# Nanobody substitutions against a DUF4168 domain-containing protein

The target was a DUF4168 domain-containing protein from Bacteroidota.

Target sequence: MKKNISLLLLALICMTALQAQESMAEQQARLDSSQRVLMKDSLQMTDAQVDTVFAIRNRHWEAIAAVRANSTITVAQQQEQFEMLKQETYAAMRTALGTTLFDRYTQLISSRAQRRNNANAAAPLTGANN

Starting nanobody, numbered sequentially along the chain: QVQLVESGGGLAKPGGSLRLSCVATGTILLPFLMGWYRQAPGKDRELVAEIRVSGRTNYADSVKGRFTISRDDAKNAVYLQMSDLKSEDTAVYYCNIDAFVASSSGVKEEDYWGQGTRVTVSS

All structures and binding effects described here were computed, and none has been checked by experiment.

## 1. Ser54 to Arg

Changing Ser54 to Arg in the nanobody's CDR2 was expected to hurt binding badly. Serine had rested against the target's Glu88 and formed a hydrogen bond with it, whereas the arginine variant could not be placed reliably on the target. Arginine can pair with glutamate, but its long side chain may not have fitted at such close range. The starting nanobody remained the template, the best design so far and the basis for the next step.

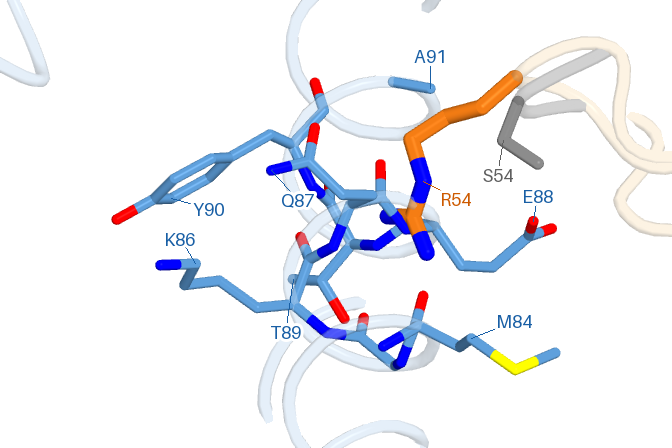
Ser54 to Arg, overlaid on the earlier design's pose near target residues Met84 to Ala91, with the old side chain gray, the new one orange and the target's residues blue. These views use one predicted model apiece and draw its polar contacts as dashes; the text goes by what most predictions agree on, which may be fewer bonds.

## 2. Pro31 to Ala

Pro31 to Ala, in CDR1, was expected to help binding. Neither residue kept up contact with the target, and the nanobody's Val53 lost its packing against the target's Glu88, so the contacts did not explain the gain. Removing proline's backbone constraint may have let the neighboring Leu30 and Phe32 settle more comfortably. The Ala31 design became the template.

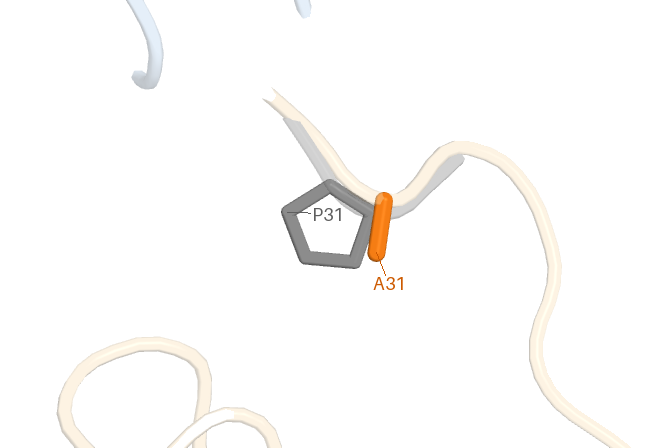
Pro31 to Ala, with no target residue near enough to be drawn.

## 3. Glu109 to Asp

In CDR3, Glu109 to Asp was expected to hurt binding severely. Glutamate had lain against the target's Arg59 and formed a salt bridge with it. With aspartate, no dependable binding arrangement emerged. The substitution kept the negative charge but shortened the side chain by a methylene group, which suggested that reach mattered here. The template kept Glu109.

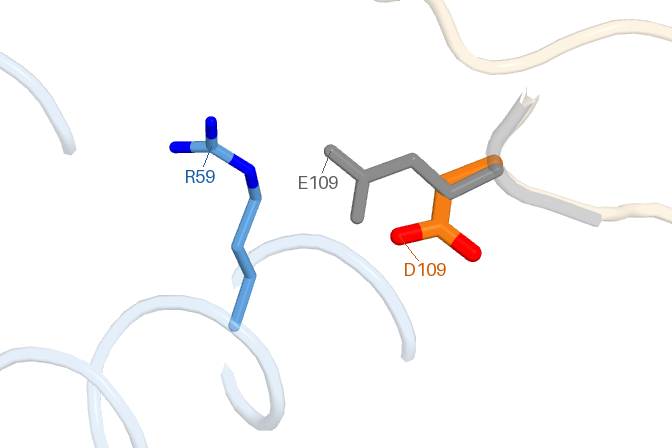
Glu109 to Asp, superimposed on the earlier design's pose beside the target's Arg59.

## 4. Phe32 to Gly

Replacing Phe32 of CDR1 with Gly was expected to do major harm to binding. The aromatic ring had covered the target's Arg59 and Ala92, and without it the nanobody's position became uncertain. Glycine offers no side chain to fill that space and also loosens the backbone, and either effect could have contributed. Phe32 stayed.

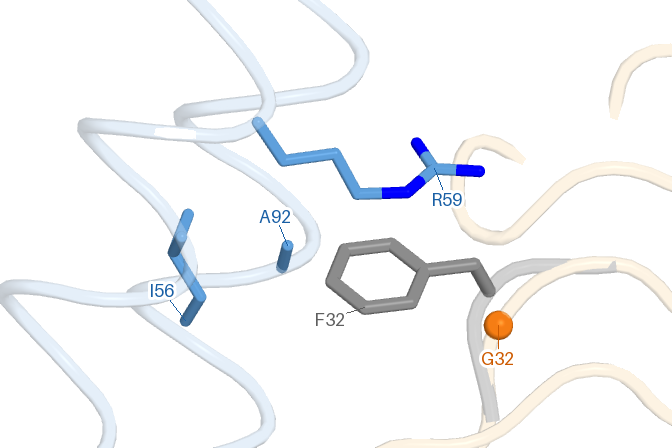
Phe32 to Gly, shown in the earlier design's pose with target residues Ile56, Arg59 and Ala92.

## 5. Leu30 to Phe

Leu30 to Phe, also in CDR1, was expected to hurt binding. Leucine had nestled against the target's Ile56, Ala92 and Thr95, a largely nonpolar patch on its helices. Phenylalanine still met Ala92 and Thr95 but lost Ile56. Since both side chains are hydrophobic, the larger, flat ring was probably a poorer match in shape. The substitution was dropped.

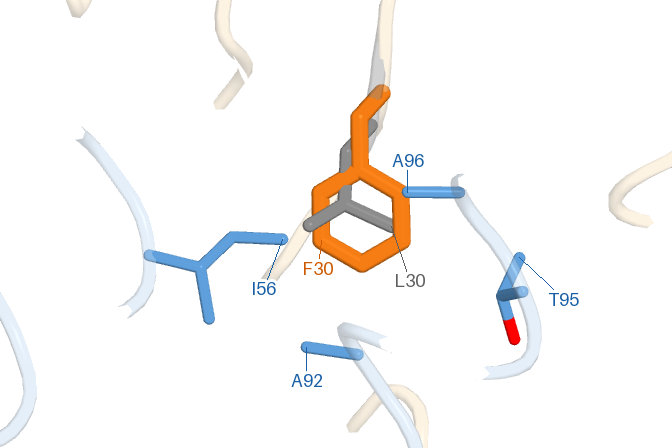
Leu30 to Phe among target residues Ile56, Ala92, Thr95 and Ala96.

## 6. Ser54 to Asp

With Ser54 changed to Asp in CDR2, binding was expected to suffer greatly. In the template, serine sat against the target's Glu88 and made hydrogen bonds to it, including through the backbone. The aspartate variant had no well-defined place on the target. A carboxylate beside Glu88 would bring like charges together, though the earlier loss with arginine suggested that simply being larger than serine was also a problem. Ser54 was retained.

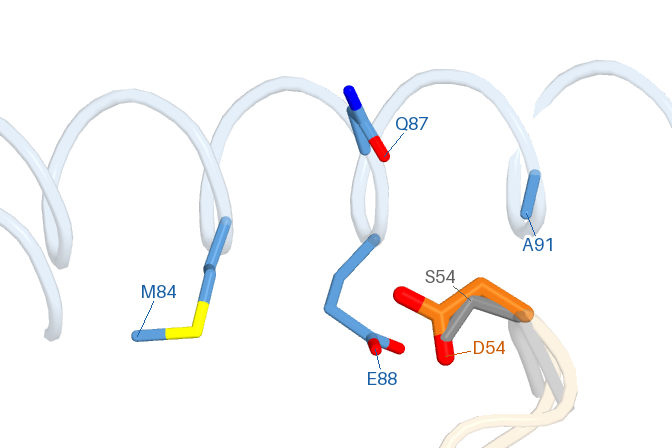
Ser54 to Asp, overlaid on the earlier design's pose near the target's Met84, Gln87, Glu88 and Ala91.

## 7. Gly106 to Tyr

Gly106 to Tyr, in CDR3, was expected to hurt binding a great deal. Glycine had only grazed the target's Asp51, yet the tyrosine variant yielded no trustworthy model of the complex. So light a contact explained little. The ring may have crowded the target, or the loop may have needed a backbone shape that glycine adopts easily, right beside the nanobody's interface residue Val107. The template was unchanged.

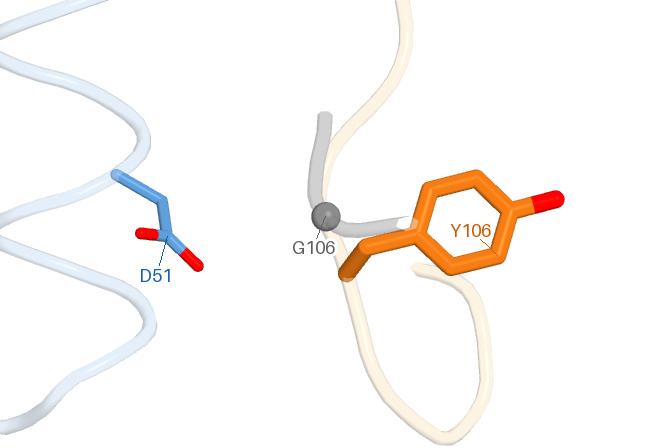
Gly106 to Tyr, placed in the earlier design's pose next to the target's Asp51.

## 8. Arg56 to Gly

The CDR2 substitution Arg56 to Gly was expected to be very damaging to binding. Arginine had leaned on the target's Met84, and once it was gone the nanobody found no clear seat. Arginine's long hydrocarbon stem can pack well against methionine, and its charge may have suited the nearby target residue Glu88. Glycine removed both features and added flexibility, so their roles could not be separated. Arg56 was kept.

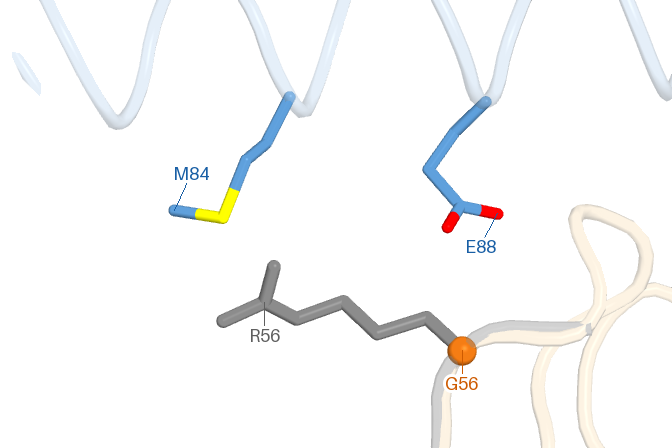
Arg56 to Gly, superimposed on the earlier design's pose with the target's Met84 and Glu88.

## 9. Asp98 to Glu

Asp98 to Glu, in CDR3, was expected to leave binding about the same. Aspartate had formed a salt bridge with the target's Arg59, while the longer glutamate made no lasting contact. The nanobody's Phe32 also lost touch with the target's Ala92. This salt bridge therefore seemed dispensable, perhaps because the nanobody's Glu109 also paired with Arg59. With nothing gained, the template kept Asp98.

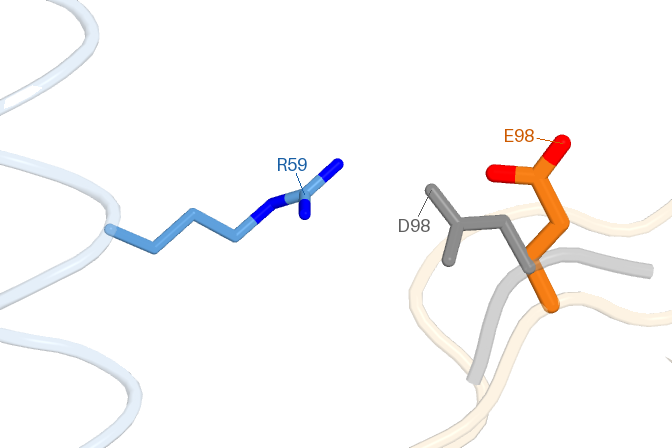
Asp98 to Glu near the target's Arg59.

## 10. Leu30 to Asn

Swapping Leu30 of CDR1 for Asn was expected to hurt binding sharply. Leucine's contacts with the target's Ile56, Ala92 and Thr95 gave way to a complex whose arrangement was unresolved. Asparagine is close to leucine in outline but ends in a polar amide, which is costly to bury without hydrogen-bonding partners. The patch appeared to need a nonpolar side chain, and the substitution was not carried forward.

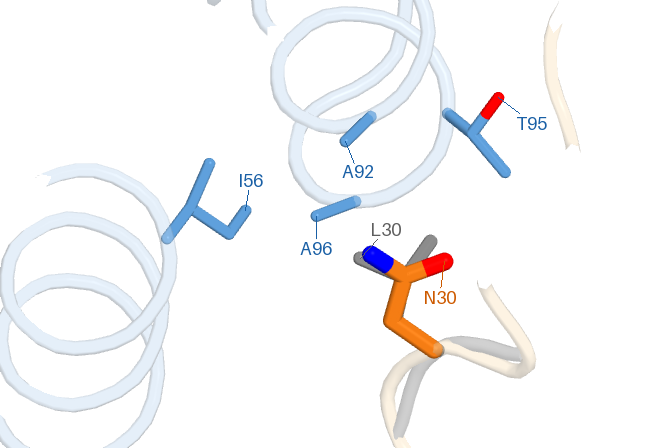
Leu30 to Asn, shown in the earlier design's pose with target residues Ile56, Ala92, Thr95 and Ala96.

## 11. Ser54 to Ile

Ser54 to Ile, in CDR2, was expected to take a heavy toll on binding. Serine had packed and hydrogen-bonded against the target's Glu88, but the isoleucine variant could not be positioned with any certainty. Isoleucine is branched, bulky and has no hydroxyl. Positive, negative and nonpolar replacements had now all fared poorly, pointing to a tight spot suited to a small, neutral, polar residue. Serine stayed in the template.

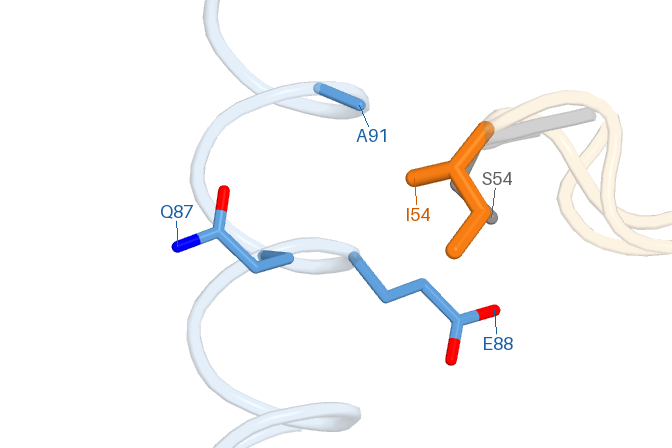
Ser54 to Ile beside the target's Gln87, Glu88 and Ala91.

## 12. Phe32 to Gln

At CDR1, Phe32 to Gln was expected to hurt binding substantially. The ring's contacts with the target's Arg59 and Ala92 were not replaced by any convincing binding mode. Glutamine has length but lacks a broad, flat, nonpolar face to lay against an arginine side chain and an alanine methyl group. Together with the glycine result, this suggested that the ring itself mattered. Phe32 was retained.

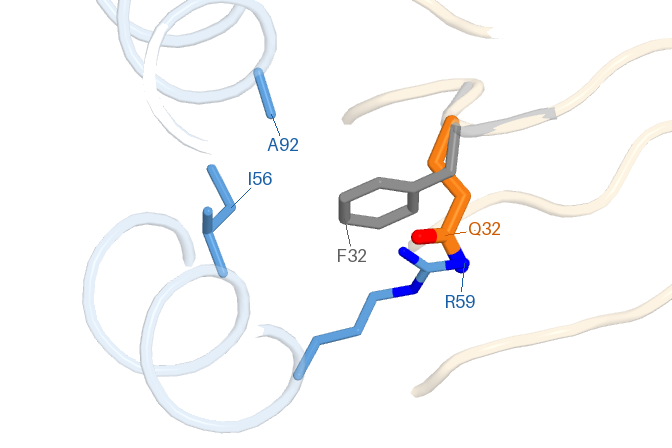
Phe32 to Gln, overlaid on the earlier design's pose near target residues Ile56, Arg59 and Ala92.

## 13. Leu30 to Val

Changing Leu30 to Val in CDR1 was expected to help binding greatly. Valine met the same target residues as leucine: Ile56, Ala92 and Thr95. In the nanobody's CDR2, Val53 regained its packing against the target's Glu88, while Ser54 lost its backbone hydrogen bond to that residue.

These changes alone did not account for so large a gain. The shorter side chain may have let the nanobody sit more snugly on the helices. A preference for a compact hydrophobic residue would also fit the losses with bulky phenylalanine and polar asparagine. The design with Val30 and Ala31 became the template.

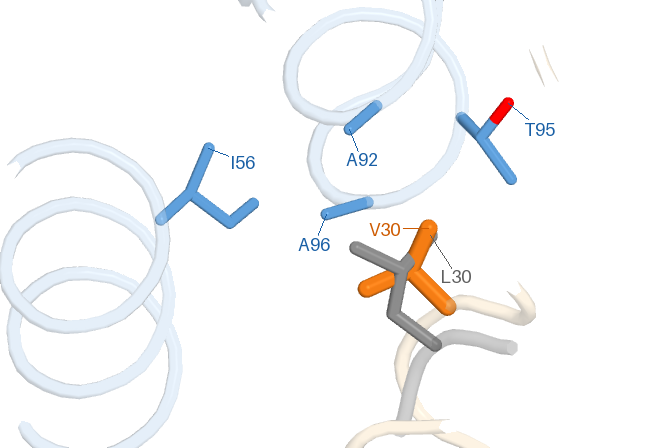
Leu30 to Val among target residues Ile56, Ala92, Thr95 and Ala96.

## 14. Arg52 to Gly

Arg52 to Gly, in CDR2, was expected to hurt binding markedly. Arginine had only brushed the target's Glu88, and glycine made no consistent contact. The effect reached CDR1, however, where the nanobody's Val30 moved off the target's Ile56 and Thr95 and gained contact with Ala96. Arg52 may have supported the loops or drawn Glu88 in through its charge, helping to keep the interface aligned. It remained in the template.

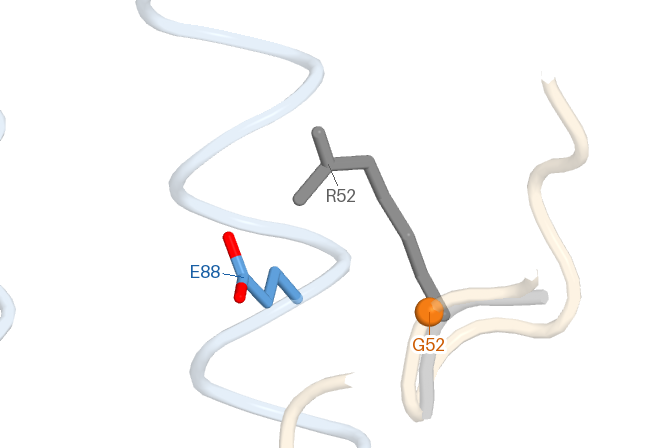
Arg52 to Gly near the target's Glu88.

## 15. Phe32 to Asn

Putting Asn in place of Phe32 in CDR1 was expected to impair binding severely. Phenylalanine had still spanned the target's Arg59 and Ala92 in the Val30 template, and the asparagine variant settled into no reliable orientation. Like glycine and glutamine, this short polar residue probably could not supply the surface that the ring had provided. The substitution was discarded.

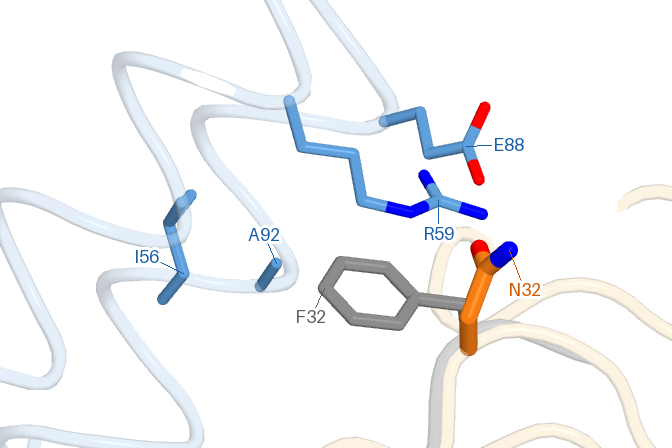
Phe32 to Asn, placed in the earlier design's pose with the target's Ile56, Arg59, Glu88 and Ala92.

## 16. Phe100 to Tyr

Phe100 to Tyr, in CDR3, was expected to hurt binding considerably. Phenylalanine had been tucked against the target's Ala55, Ile56 and Arg59. The tyrosine variant bound in a different modeled pose, with the new side chain lying against the target's Trp61 and hydrogen-bonding to it. The added hydroxyl may have found neither room nor a partner at the original site, and the new contacts did not make up for leaving it. The template kept Phe100.

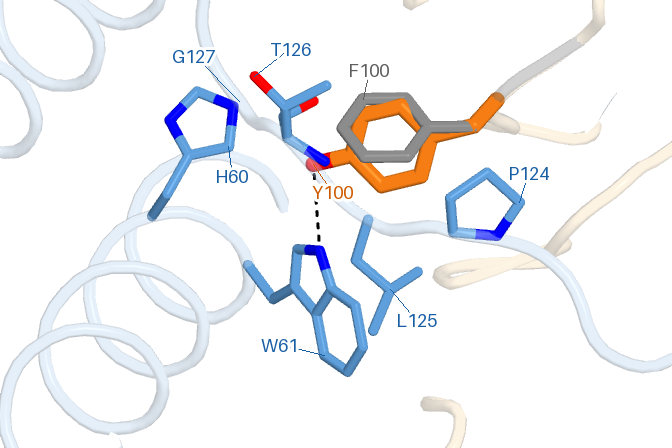
Phe100 to Tyr, with the old binder superimposed on the new pose near the target's His60, Trp61 and Pro124 to Gly127.

## The best design and what the target favored

The best design carried Pro31 to Ala and Leu30 to Val. It was predicted to bind far better than the starting nanobody, and its interface was modeled with confidence.

Final nanobody: QVQLVESGGGLAKPGGSLRLSCVATGTILVAFLMGWYRQAPGKDRELVAEIRVSGRTNYADSVKGRFTISRDDAKNAVYLQMSDLKSEDTAVYYCNIDAFVASSSGVKEEDYWGQGTRVTVSS

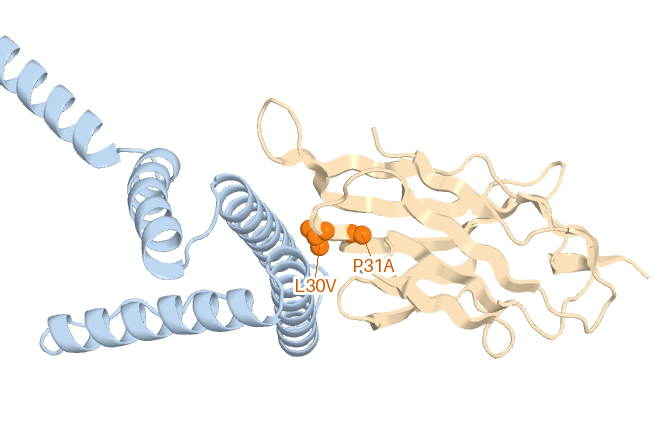
The whole final complex, with the target pale blue, the nanobody pale orange and the side chains that differ from the start as orange spheres.

The predictions favored close nonpolar packing on the target's helices. Nanobody position 30 did best with compact, hydrophobic valine against the target's Ile56, Ala92 and Thr95, and position 31 did better with alanine than proline. Phenylalanine was preferred at position 32, over the target's Arg59 and Ala92, and at position 100, against Ala55, Ile56 and Arg59. The nanobody's Val53 and Val107 added packing but were never varied.

Around that core, the models favored the reach of the nanobody's Glu109 toward the target's Arg59, while position 98 accepted either acidic residue. Near the target's Glu88 and Met84, they favored a small serine at nanobody position 54 and arginines at 52 and 56.

The predictions argued against an aromatic or polar residue at 30, loss of the ring at 32, larger residues at 54, glycine at 52 or 56, tyrosine at 100 or 106, and a shorter acid at 109.